# A helical minibinder against the tellurite resistance protein TerB

A single arginine, the only one in the target sequence, sits in a helix near the C-terminus, among leucines, a valine, an alanine and several lysines. The target is the tellurite resistance protein TerB from Flavobacteriaceae, possibly one domain of it, and the binder is a helical miniprotein of 71 residues. All structures and outcomes here are computed, so they describe binding as a model predicts it, without any measurement.

Target sequence: MVHSQKTGIKFYENLGKLFFSVAMVDGAVHIKELDKLKELVKEDWLAIDALEDQYNTDAAYQIISVFDWLLEYEKSSEHCFKVFVDFYKDNSSLFTENIKSLIMQTANEIASCYAQKNKSELVILAKLRLLFKD

Starting binder: MSRRRRRREEGRPISDEEAFEVAEDLAKLMNIEQLRLLIREFRENRDYYGDDFYKVAYYLQYFLRKKEEQQ

In the starting model, the binder's Asp25 forms a salt bridge with that arginine, Arg129, and its Glu21 and Glu41 pair with the target's Lys133 and Lys119. Its second, third and fourth helices lie against the target's Leu122, Val123, Ala126 and Leu130. Each candidate makes one replacement in the incumbent, the best design so far, and is compared with it.

## 1. Isoleucine in place of Leu29

Leu29, in the binder's second helix, rests against the target's Asn108. The isoleucine variant is predicted to bind about as well as the incumbent. The binder shifts, and Ile29 meets the target's Lys127 instead. An equally large hydrophobic side chain seems acceptable here, but it brings no gain, and the starting design stays in place.

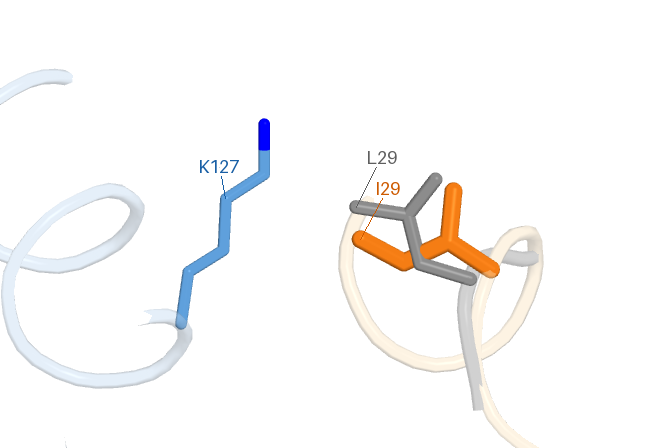
Isoleucine in place of Leu29 near the target's Lys127, with the old binder laid onto the new pose; the old side chain is gray, the new one orange and target residues blue. Dashes in these pictures mark polar contacts in a single prediction; the text counts only contacts that most of the models share.

## 2. Tyrosine in place of Arg7

Arg7, in the binder's first helix, only grazes the target's Asp134. After the replacement, the complex shows essentially unchanged predicted binding. The pose moves, and Tyr7 finds no lasting partner on the target. The arginine's glancing contact probably contributes little, and the incumbent remains.

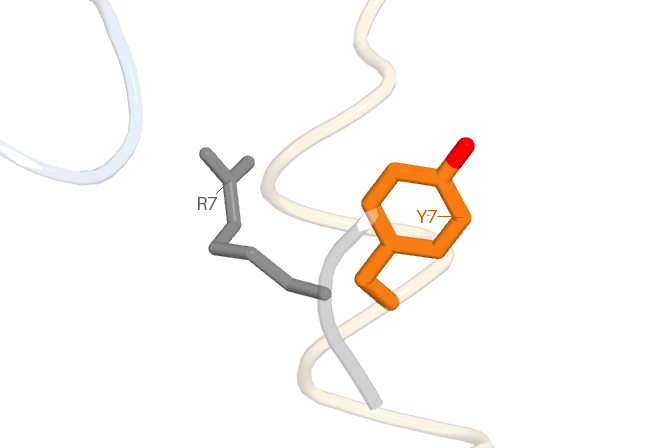
Tyrosine in place of Arg7, with the old binder laid onto the new pose and no target residue near enough to draw.

## 3. Tyrosine in place of Val22

Val22, in the binder's second helix, lies against the target's Leu130 and Lys133. With tyrosine here, predicted binding deteriorates sharply. The model cannot place this candidate with confidence, so no new contacts can be described. A large ring may simply not fit where the compact valine does, and valine stays.

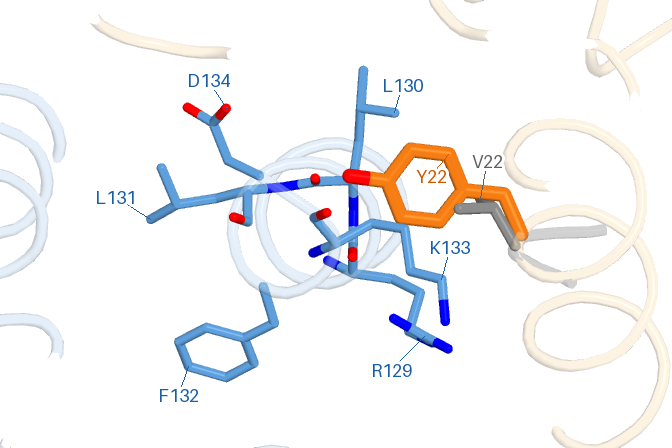
Tyrosine in place of Val22, laid onto the earlier pose beside target residues Arg129 to Asp134.

## 4. Isoleucine in place of Gln34

Gln34, in the binder's third helix, touches the target's Leu122. The isoleucine variant is a worse predicted binder than the incumbent, and its placement is uncertain. A hydrophobic side chain might seem a natural partner for leucine, but isoleucine branches at the β-carbon, close to the backbone, and lacks glutamine's polar tip. Either difference could account for the loss, and the replacement is dropped.

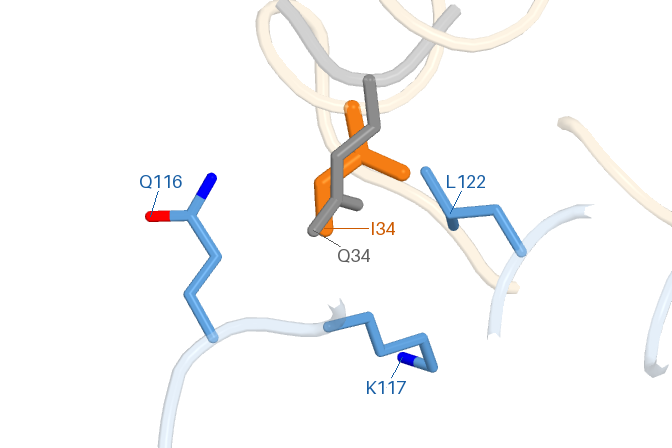
Isoleucine in place of Gln34, with the target's Gln116, Lys117 and Leu122.

## 5. Lysine in place of Leu38

Leu38, one turn further along the binder's third helix, contacts the target's Leu122 and Val123. Following the change to lysine, the complex shows severely impaired binding in the model, and no reliable arrangement emerges. The likely cause is a charge pressed against two hydrocarbon side chains, which cannot make up for the water it loses. Leucine is retained.

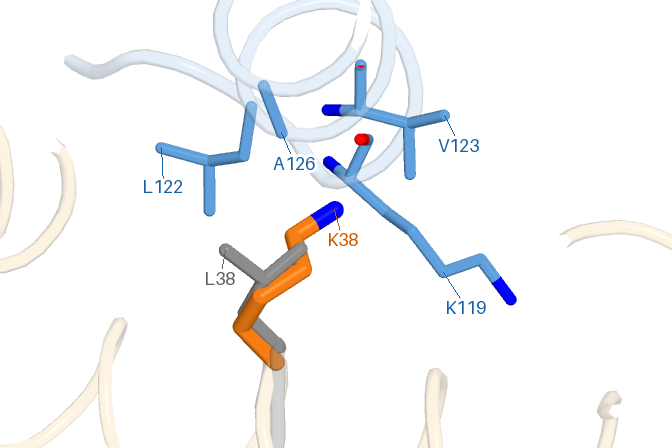
Lysine in place of Leu38, laid onto the earlier pose near the target's Lys119, Leu122, Val123 and Ala126.

## 6. Tyrosine in place of Leu26

Leu26, in the binder's second helix, sits against the target's Ala126 and Arg129. With tyrosine, computed binding falls below that of the incumbent, and the docking becomes doubtful. Alanine's small side chain lets a partner come close, and a rigid ring may fill that space less well than leucine's forked end. The incumbent stands.

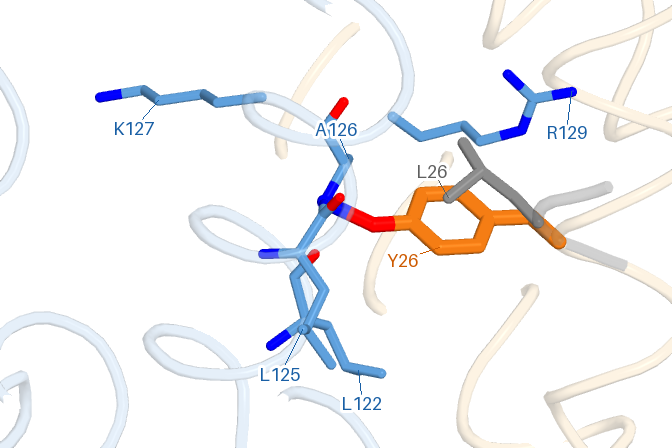
Tyrosine in place of Leu26, with the target's Leu122, Leu125, Ala126, Lys127 and Arg129.

## 7. Lysine in place of Leu26

The same binder leucine, beside the target's Ala126 and Arg129, now gives way to a flexible, charged side chain. This variant is expected to be a far worse binder than the incumbent, and it has no dependable pose. Lysine gives up leucine's shape and would bring a positive charge near Arg129, both plausible costs. It is set aside.

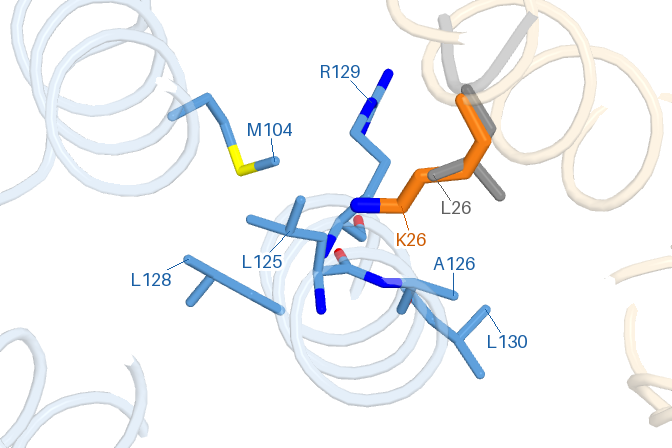
Lysine in place of Leu26, laid onto the earlier pose near the target's Met104, Leu125, Ala126 and Arg129.

## 8. Phenylalanine in place of Leu26

Phenylalanine offers the target's Ala126 and Arg129 a ring without a hydroxyl, where the binder's leucine normally lies. The resulting complex shows impaired predicted binding, again without a settled pose. Since both aromatic residues lose ground, tyrosine's hydroxyl is unlikely to be the main problem, and shape is the better explanation. Leu26 stays.

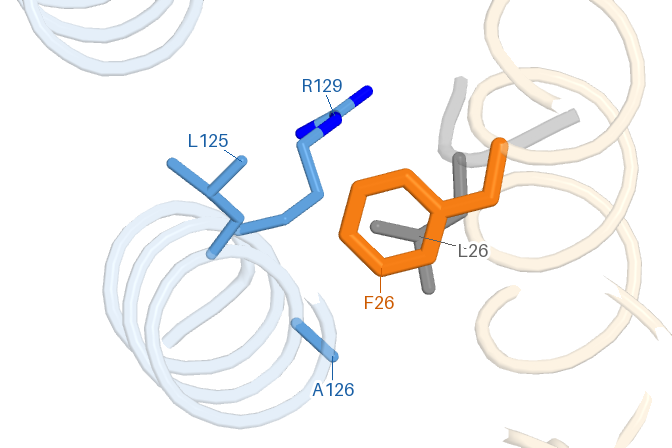
Phenylalanine in place of Leu26, with the target's Leu125, Ala126 and Arg129.

## 9. Histidine in place of Met1

Met1, at the binder's N-terminus, has no persistent contact with the target. With histidine there, predicted binding holds steady. His1 also stays clear of the target, yet the pose changes, with the binder's Glu21 now reaching Lys119 and its Glu41 reaching Lys133. The two glutamates thus meet each other's original partners, which suggests that the starting design's orientation is loosely defined. The incumbent is unchanged.

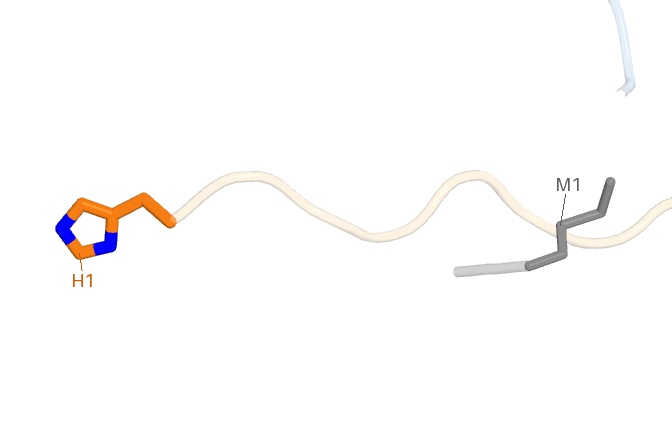
Histidine in place of Met1, with the old binder laid onto the new pose and no target residue within drawing range.

## 10. Threonine in place of Gln34

Threonine is a shorter polar residue than the binder's Gln34, which leans on the target's Leu122. The variant is predicted to be a much worse binder than the incumbent, and the model finds no convincing placement for it. Threonine shares isoleucine's β-branch, which helices tend to disfavor, and has even less reach. Polarity alone seems insufficient, and the candidate is discarded.

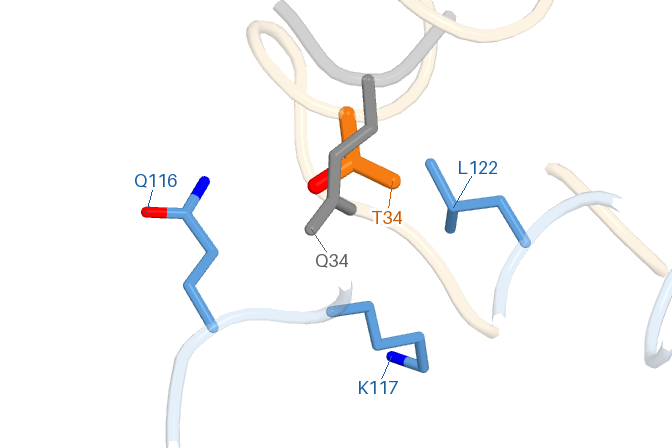
Threonine in place of Gln34, with the target's Gln116, Lys117 and Leu122.

## 11. Phenylalanine in place of Val22

This replacement puts a purely hydrophobic ring where the binder's valine touches the target's Leu130 and Lys133. The complex shows greatly impaired binding in the prediction, and its geometry is unresolved. Phenylalanine fares as poorly as tyrosine, which points to bulk as the shared difficulty. Val22 is kept.

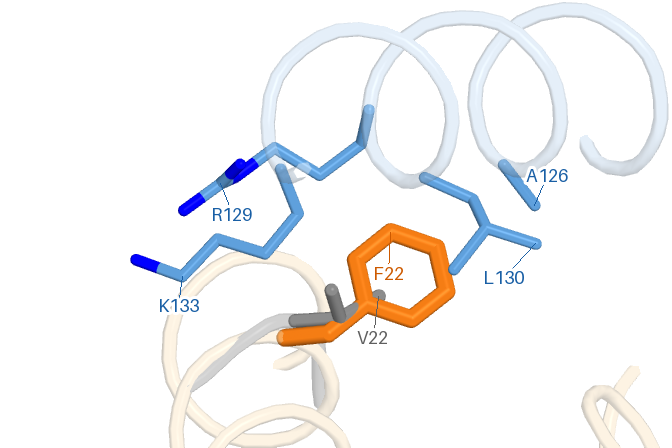
Phenylalanine in place of Val22, laid onto the earlier pose near the target's Ala126, Arg129, Leu130 and Lys133.

## 12. Arginine in place of Leu38

Arginine takes the position from which the binder's leucine meets the target's Leu122 and Val123. Computed binding deteriorates steeply, and no trustworthy pose results. As with lysine, a long cationic side chain seems ill suited to this hydrophobic patch, and the target's nearby Lys119 may add repulsion. The starting design remains the incumbent.

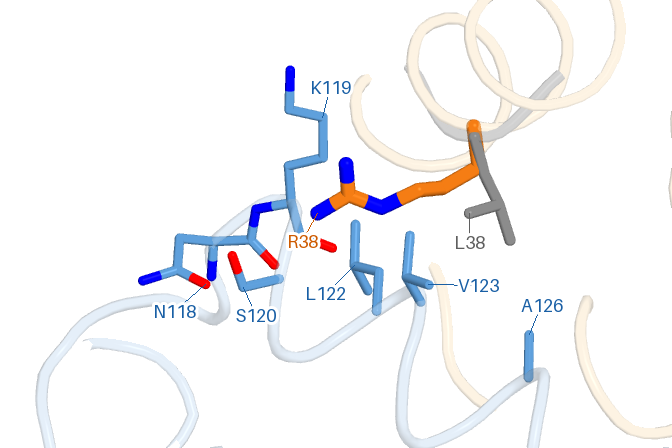
Arginine in place of Leu38, laid onto the earlier pose near the target's Lys119, Leu122, Val123 and Ala126.

## 13. Histidine in place of Gln34

Histidine brings a flat, polar ring to the binder position where glutamine touches the target's Leu122. This variant is a far better predicted binder than the incumbent. His34 keeps the Leu122 contact, lies against Lys117 and forms a hydrogen bond with Gln116, the latter two in a target loop. The pose adjusts, and the binder's Val22 gains a contact with Arg129.

Like glutamine, and unlike isoleucine or threonine, histidine has no β-branch and carries polar atoms well away from the backbone. Its ring adds a broad face for packing, a combination that probably suits this junction of loop and helix. The His34 design becomes the incumbent.

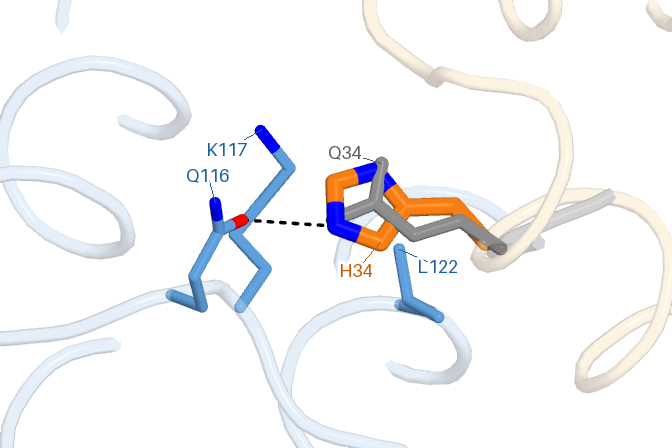
Histidine in place of Gln34, with the target's Gln116, Lys117 and Leu122.

## 14. Lysine in place of Leu29

In the new incumbent, the binder's Leu29 contacts the target's Asn108, and its backbone forms a hydrogen bond with Lys117. Following the change to lysine, predicted binding is heavily impaired, and the binder can no longer be positioned reliably. Isoleucine's neutral result, though obtained in the starting design, suggests that this position needs hydrophobic character more than an exact shape. Leu29 stays.

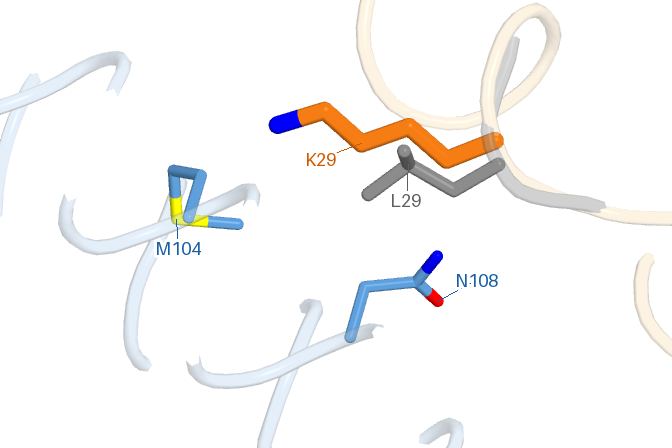
Lysine in place of Leu29, laid onto the earlier pose near the target's Met104 and Asn108.

## 15. Leucine in place of Phe53

Phe53, in the binder's fourth helix, spans the target's Ala126, Lys127 and Leu130. With leucine, predicted binding improves over the incumbent. Leu53 keeps Ala126 and Leu130 but lets go of Lys127, while the binder's Phe42 gains a contact with Val123 and its Asp52 one with Leu130. The smaller side chain may allow its neighbors to settle closer to the target helix. The design carrying both His34 and Leu53 becomes the incumbent.

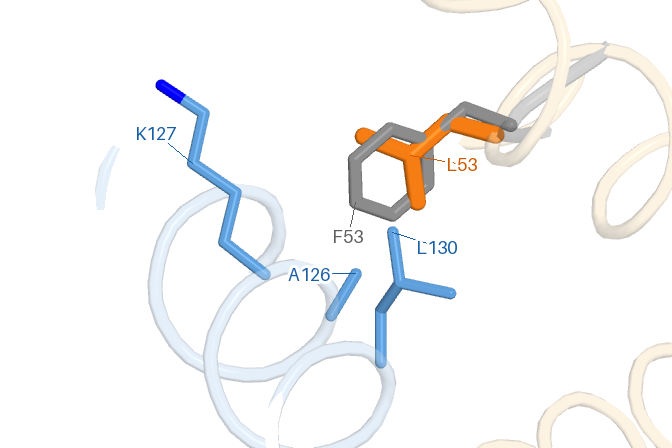
Leucine in place of Phe53, with the target's Ala126, Lys127 and Leu130.

## 16. Methionine in place of Leu26

Methionine is a hydrophobic, unbranched alternative to the binder's Leu26, which still lies against the target's Ala126 and Arg129. The variant is predicted to bind far worse than the incumbent. Met26 keeps both contacts and adds Leu125, so the contacts do not explain the loss. Given the tyrosine, lysine and phenylalanine results, leucine's particular shape may be what matters. The replacement is not adopted.

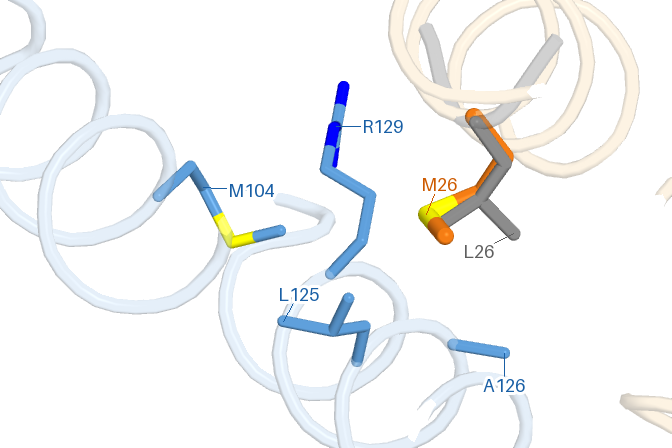
Methionine in place of Leu26, with the target's Met104, Leu125, Ala126 and Arg129.

## What this target wants from a binder

The best design carries histidine in place of Gln34 and leucine in place of Phe53. It is predicted to bind far better than the starting design, through a confidently modelled interface.

Final binder: MSRRRRRREEGRPISDEEAFEVAEDLAKLMNIEHLRLLIREFRENRDYYGDDLYKVAYYLQYFLRKKEEQQ

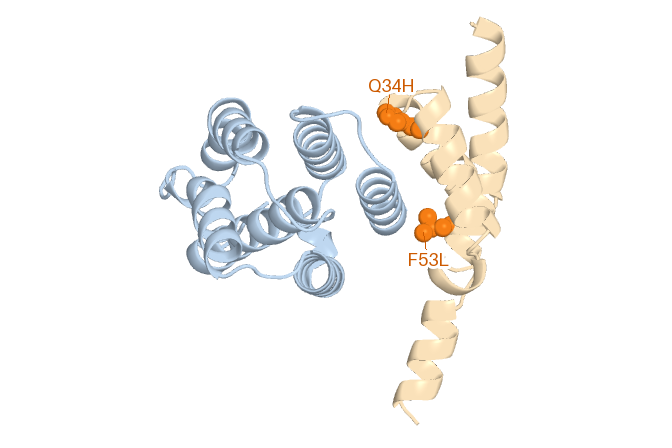
The whole final complex, with the target pale blue, the binder pale orange and the side chains of His34 and Leu53 as orange spheres.

The predictions favor aliphatic side chains of modest size along the target's hydrophobic stripe of Leu122, Val123, Ala126 and Leu130. On the binder, these are Val22 against Leu130 and Arg129, Leu26 against Ala126 and Arg129, Leu38 against Leu122 and Val123, and Leu53 against Ala126 and Leu130. Position 29, beside the target's Asn108, also appears to need a hydrophobic residue. At position 34, histidine is favored, bridging the target's Leu122 and the loop at Lys117, although the hydrogen bond to Gln116 is absent from the final model.

Around this core, the binder's Asp25 and Glu41 keep their salt bridges to Arg129 and Lys119, and Met30, Leu37, Phe42 and Tyr49 add packing, but none of these is tested by replacement. Positions 1 and 7 seem to matter little. The predictions weigh against aromatic rings at 22 and 26, methionine at 26, β-branched residues at 34, and positive charges at 26, 29 and 38.